Side-chain swaps in a minibinder against a DUF1381 domain-containing protein

The target was a DUF1381 domain-containing protein.

Target sequence: MEMNIKQYFLVERDEKGQETCLIKNYGNGFNKGGTPQSAHKFMNEADAKTACTVQNTLATIFGNNTFTYYIEETISRTKKQQDGQNYVEGTEETE

Starting binder sequence: GYLKERIIKARYKDKDGNIYYATLRFYLQEDGKSFYLRIERRDEKGKLSAPATIPFEDASEKDMEEFYNFHRSVLEEVQRRNPRFKILN

Predicted starting complex, target first:
Amino acid sequence: MEMNIKQYFLVERDEKGQETCLIKNYGNGFNKGGTPQSAHKFMNEADAKTACTVQNTLATIFGNNTFTYYIEETISRTKKQQDGQNYVEGTEETE
Amino acid sequence: GYLKERIIKARYKDKDGNIYYATLRFYLQEDGKSFYLRIERRDEKGKLSAPATIPFEDASEKDMEEFYNFHRSVLEEVQRRNPRFKILN
Repeated sequence: MEMNIKQYFLVERDEKGQETCLIKNYGNGFNKGGTPQSAHKFMNEADAKTACTVQNTLATIFGNNTFTYYIEETISRTKKQQDGQNYVEGTEETE
Repeated sequence: GYLKERIIKARYKDKDGNIYYATLRFYLQEDGKSFYLRIERRDEKGKLSAPATIPFEDASEKDMEEFYNFHRSVLEEVQRRNPRFKILN
């Protein structure tokens, strides 16, 4: 059995093509300087899409030459035994 | 046509003293199954810069209202933290 987790984070690209991940500040906003590991994670796409649009709205209002997009990240976790074989339990008959 | 419209208007003064007006318009389509967000920024002479229109498919009136409320809450926070930014409505 394999566990798949989807989560989302925001990336801001400047006019030079340099990218940074957005981390959550102490309010409802975001700061630059994050990595994919440190980026704020959304657990559903709708929230990521909304936050992404707000970042681009702010860029338009302030006249910044940046744009923000979001990444869908899929994390796959599989139980393994010490010999490298998948851990087998009584769940495969439901697949 | 559209079934419902929500609008946020804002003014921003940059560090050089230039004033800009931004408008966010949320339009629920007549089928009630999608909406658009139109973002515009204009200078004092009305010159439009970098407008965007973003479609949201498979979205209900409730989805548009939640989307609008979230945008407004973020802009209200910007207003609280930035004296050069003001929501006009």

All structures here were modelled rather than measured, so every effect on binding should be read as a prediction.

The first mutant, V74M, was predicted to be tolerated. In helix 1 of the binder, V74 rested against target V54, and the longer methionine kept that contact while also reaching target L58. The extra nonpolar contact brought no evident benefit, and the starting design remained the incumbent, the best design so far.

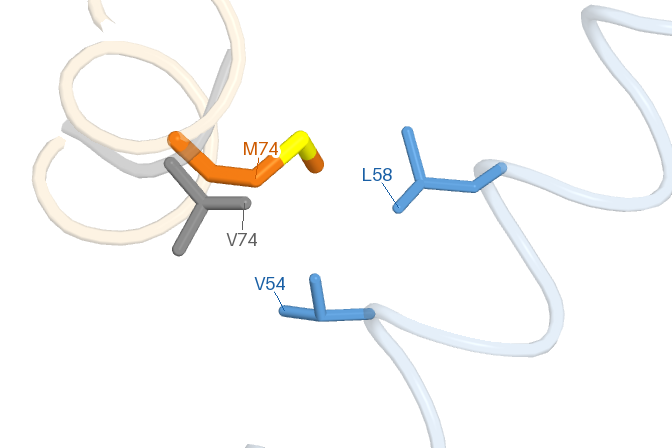
V74M beside target V54 and L58, with the old side chain in gray, the new one in orange and target residues in blue. The close-ups each come from a single predicted structure, whose polar contacts are dashed; the text counts only contacts that most of the models share.

L24Y was predicted to bind worse and was dropped. The leucine, in binder strand 2, had lain against target T57. With tyrosine there, the complex could not be modelled reliably, leaving no new contacts to inspect. A bulky ring with a polar tip may have been too much for a space that suited leucine.

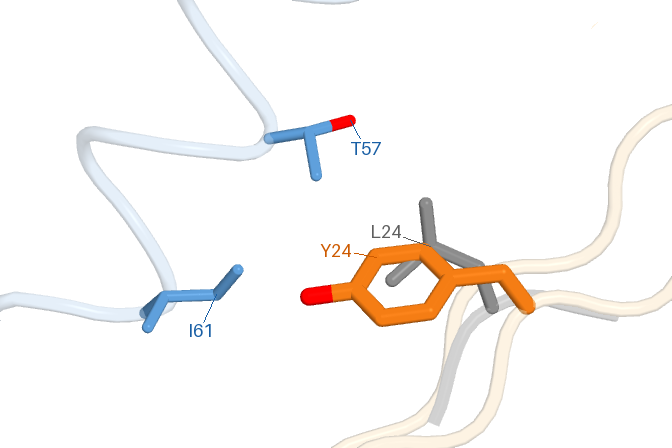
L24Y shown with target T57 and I61.

The predicted effect of A22L was negative. Also in strand 2, binder A22 had met target I61 with only a methyl group, and the leucine mutant had no dependable placement on the target. The likely reading was that alanine left room for I61 to approach closely. Alanine stayed.

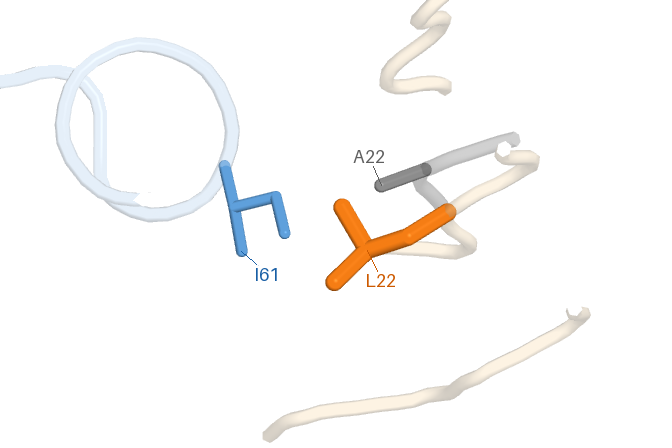
A22L next to target I61.

H71F was predicted to be damaging. From helix 1, binder H71 had contacted target T53 and V54, whereas the mutant's binding arrangement was uncertain. Phenylalanine is larger than histidine and lacks its hydrogen-bonding nitrogens, so size or polarity could have mattered on this threonine-rich target helix. Histidine was retained.

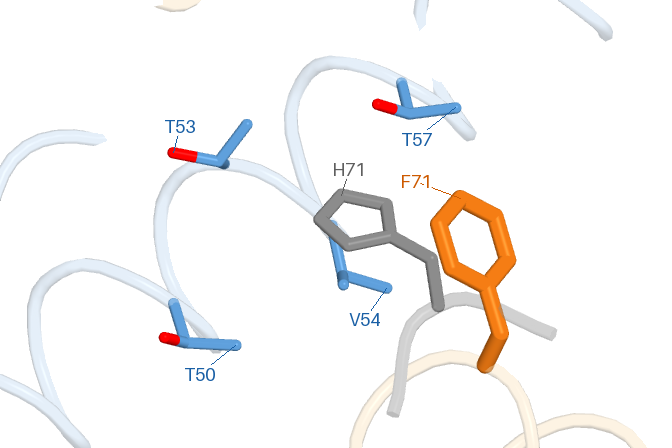
H71F overlaid on the incumbent's pose, with target T50, T53, V54 and T57.

With R41H, the modelled interface deteriorated. Binder R41, in strand 3, had leaned on target T60, and the histidine version yielded no trustworthy complex. A short ring has neither the reach nor the flexibility of arginine and is usually uncharged, any of which might have accounted for the loss. The swap was discarded.

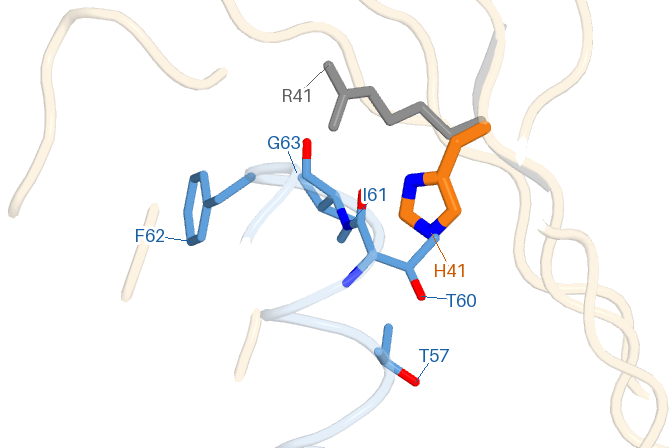
R41H overlaid on the incumbent's pose, with target T57, T60, I61, F62 and G63.

A52L was predicted to be advantageous. Alanine in binder strand 4 had made no lasting contact with the target, but leucine reached target N56 and T60. Binder R41 also gained a hydrogen bond to the backbone of target I61 and contacts with target F62 and G63, while binder F85 lost touch with I61. Leucine plausibly filled a gap beside the target helix and helped the arginine settle at its end. This mutant became the incumbent.

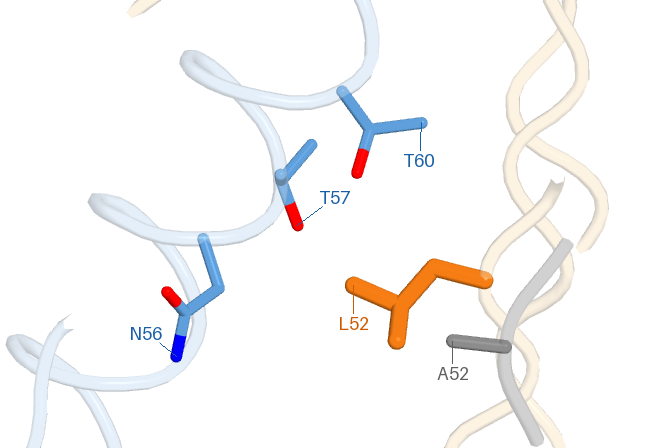
A52L alongside target N56, T57 and T60.

On that background, the predicted effect of I54V was neutral. Binder I54, in strand 4, had sat against target T53, which the shorter valine only grazed, and binder R41 lost its contact with target F62. Neither contact seemed essential, but the swap offered no advantage and was not carried forward.

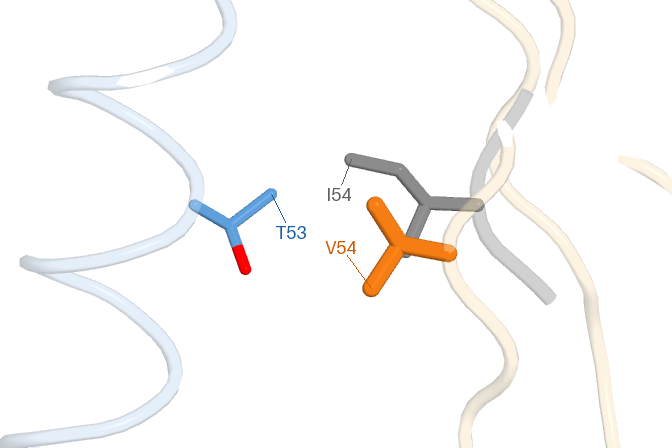
I54V next to target T53.

The L75F mutant was predicted to bind worse. Both leucine and phenylalanine touched target I61 from binder helix 1, yet in the mutant binder R41 lost its hydrogen bond to the I61 backbone and its contact with target F62. The larger ring may have nudged the end of the target helix away from the arginine. Leucine was kept.

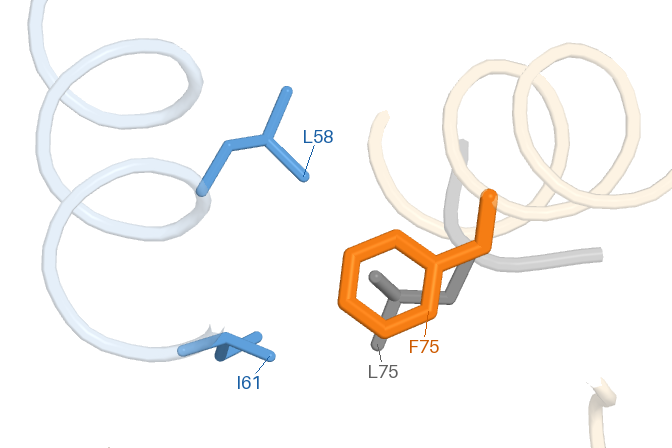
L75F shown with target L58 and I61.

L52T had a negative predicted effect. Where binder L52 had covered target N56 and T60, threonine merely brushed T60. Binder R41 also lost its hydrogen bond to target I61 and its packing against target I61 and F62. Like alanine before it, threonine appeared too short for the gap, which supported a link between filling this site and seating the arginine. The incumbent kept L52.

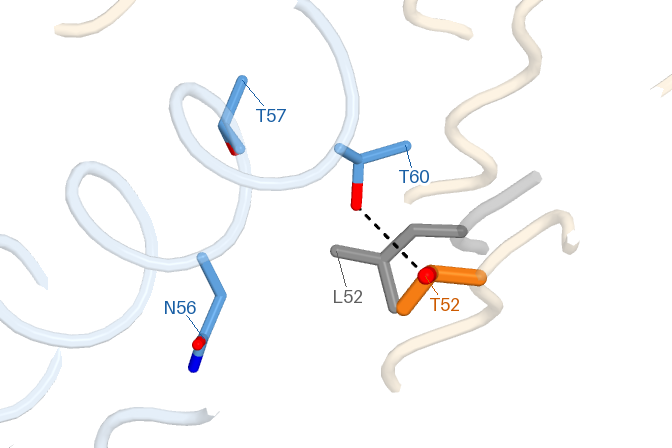
L52T alongside target N56, T57 and T60.

P55K was predicted to be tolerated. Neither proline nor lysine at this strand 4 position engaged the target consistently. Elsewhere, binder H71 gained a hydrogen bond to target T57, and binder I54 lost contact with target T53. These indirect shifts came with no net gain, and the incumbent stood.

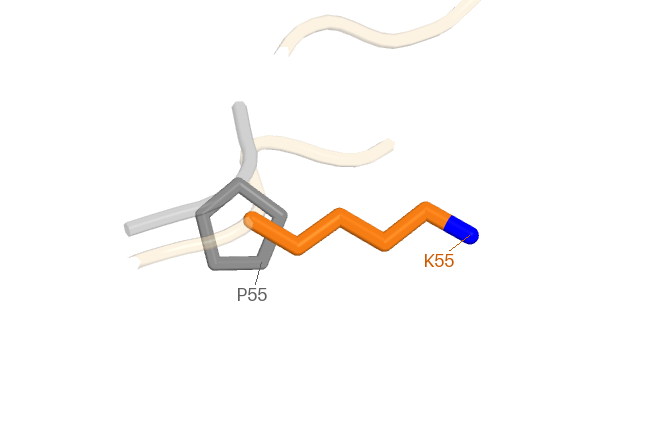
P55K on the binder, with no target residue near enough to be drawn.

F67H left predicted binding about the same. In the incumbent, F67 of helix 1 lay against target T50, and histidine did likewise. That contact apparently did not require a fully nonpolar ring. The swap was not adopted.

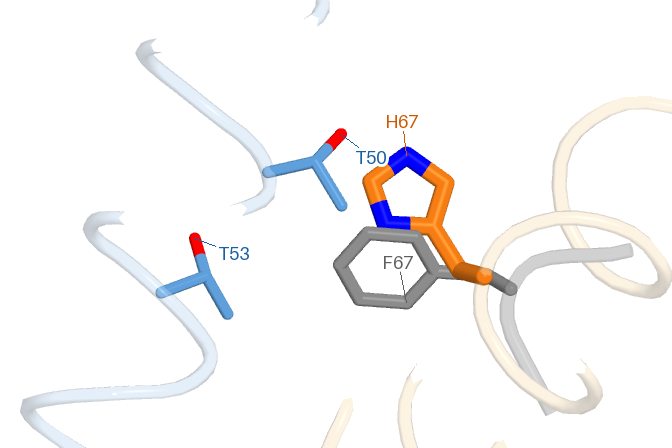
F67H shown with target T50 and T53.

With F67L, the modelled interface improved, although leucine only skimmed target T50, where phenylalanine had made fuller contact. Binder H71 gained a hydrogen bond to target T57, and binder I54 parted from target T53. Those same shifts had accompanied P55K without benefit, so the contacts did not fully explain the result. Leucine may simply have fitted between the helices more comfortably than either ring. F67L joined A52L in the incumbent.

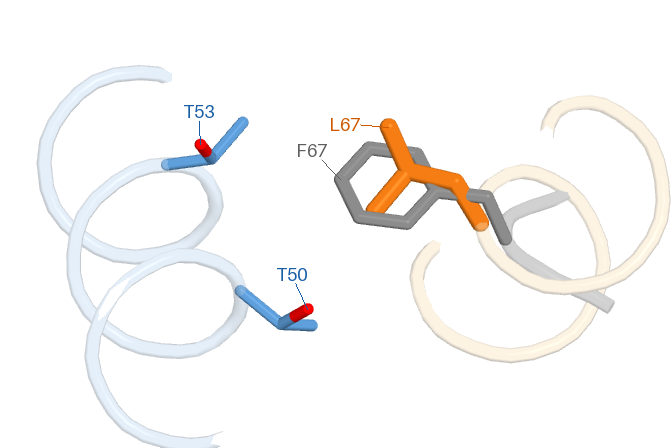
F67L shown with target T50 and T53.

For Y12L, the predicted effect was neutral. Binder Y12, in strand 1, had rested on target F62, and leucine touched both F62 and the neighbouring I61. An aliphatic side chain seemed to cover this hydrophobic patch about as well as an aromatic one. The incumbent was unchanged.

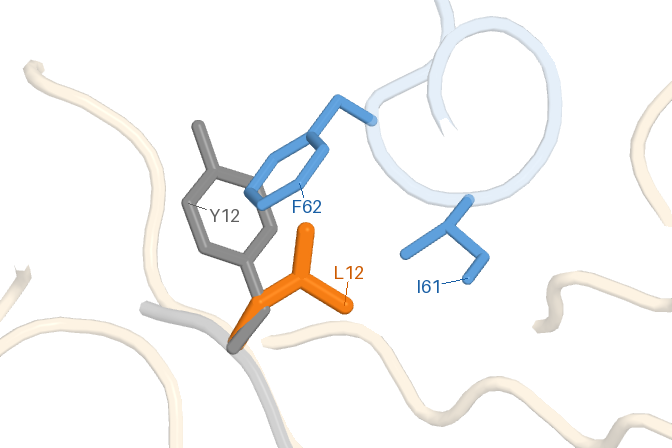
Y12L beside target I61 and F62.

Y12F was predicted to be tolerated. Without its hydroxyl, the ring still met target F62, although binder R41 no longer packed against target I61. The hydroxyl appeared to contribute little in this background, but removing it gained nothing, and tyrosine remained.

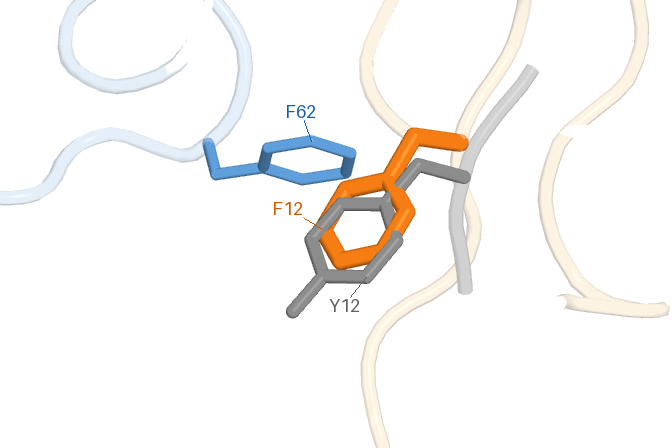
Y12F next to target F62.

The double mutant I39V+F70I was predicted to bind better. In binder strand 3, valine preserved the contacts that I39 had made with target T57 and T60. In helix 1, isoleucine kept the contact of F70 with target T50 but gave up the one with target V54. Binder Y12 gained a hydrogen bond to the backbone of target I61. Smaller side chains may have let the target helix sit closer, though neither swap was tested alone and neither could be credited separately. Both entered the incumbent.

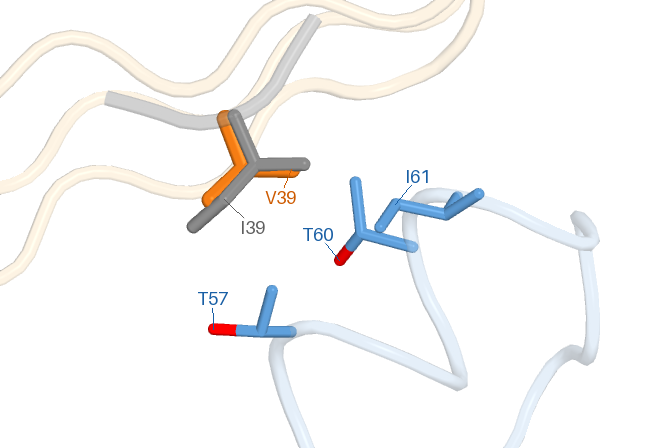
The I39V swap of I39V+F70I, with target T57, T60 and I61.

R81Y made little difference to predicted binding. From helix 1, binder R81 had formed a hydrogen bond to the backbone of G27 in a target loop, whereas tyrosine found no stable partner on the target. The bond was probably worth little, as is common when a polar contact competes with water. The incumbent retained arginine.

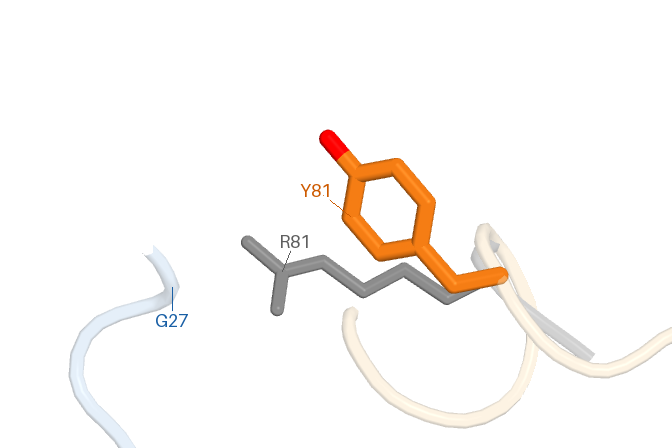
R81Y shown with target G27.

The Y12I mutant was predicted to bind about as well as the incumbent. By this stage, binder Y12 both touched target I61 and F62 and hydrogen-bonded to their backbone. Isoleucine kept the packing without the bonds, and binder V78 gained a contact with F62. Either the added packing compensated or the bonds mattered little, which cautioned against attributing the double mutant's gain to the tyrosine's new bond. The swap was not taken up.

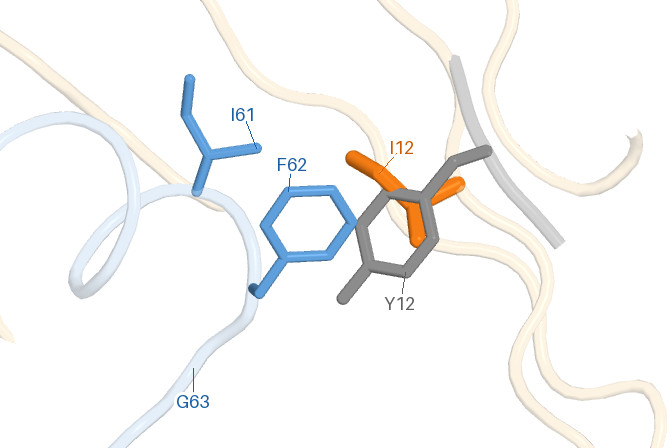
Y12I beside target I61, F62 and G63.

A22K+L52F was predicted to be severely damaging. Binder A22 had contacted target I61, and binder L52 had contacted target N56 and T60, but no credible bound arrangement emerged for the mutant. Lysine may have forced a long, charged side chain against I61, at a position where leucine had already fared poorly, and phenylalanine may have overfilled the space beside T60. The two effects could not be separated, and both swaps were rejected.

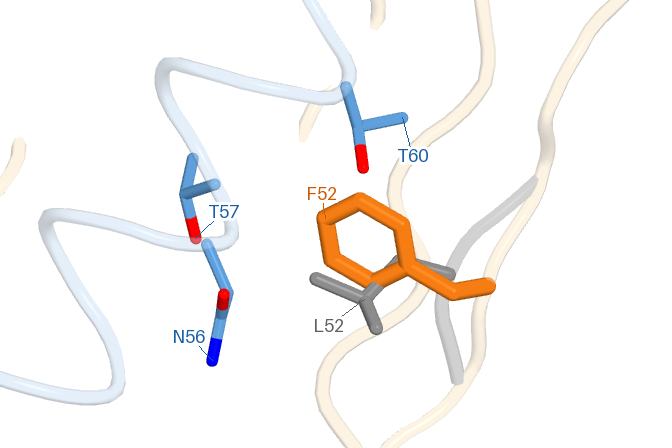
The L52F swap of A22K+L52F overlaid on the incumbent's pose, with target N56, T57 and T60.

The best design overall was the last incumbent, I39V+A52L+F67L+F70I. It was predicted to bind far better than the starting design, and its interface was modelled with confidence.

Final binder sequence: GYLKERIIKARYKDKDGNIYYATLRFYLQEDGKSFYLRVERRDEKGKLSAPLTIPFEDASEKDMEELYNIHRSVLEEVQRRNPRFKILN

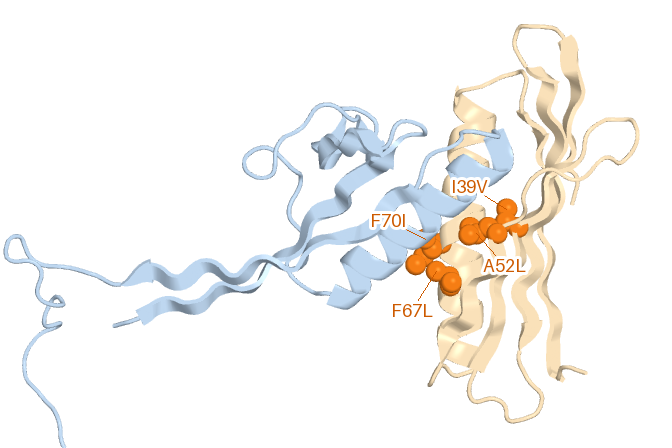
The whole final complex, with the target in pale blue, the binder in pale orange and side chains that differ from the start as orange spheres.

Taken together, the predictions favored a binder that cradled the target helix from T50 to F62 in closely fitted, mostly nonpolar side chains. Target I61 was central, surrounded by binder Y12, A22, L24, R41 and L75. On the binder's strands, the preferred residues were a small alanine at 22, leucine at 24, and leucine at 52, long enough to reach target N56 and T60. In the binder's helix, leucine was favored at 67 and 75, and isoleucine at 70 was favored as a pair with valine at strand position 39.

The predictions also favored keeping two polar binder residues: R41, which hydrogen-bonded to the backbone of target I61, and H71, which hydrogen-bonded to target T57. Binder position 12 was more permissive, with tyrosine, phenylalanine, leucine and isoleucine all able to cover target F62. The swaps tried at binder positions 54, 55, 74 and 81 had little predicted effect.

The changes the models disfavored were added bulk at binder positions 22, 24 and 75, a short side chain at 52, histidine at 41, phenylalanine at 71, and above all the combination A22K+L52F. Predicted binding benefited from filling the gap beside target T60 and from modest aliphatic side chains along the target helix, while no mutant that introduced an aromatic ring improved it.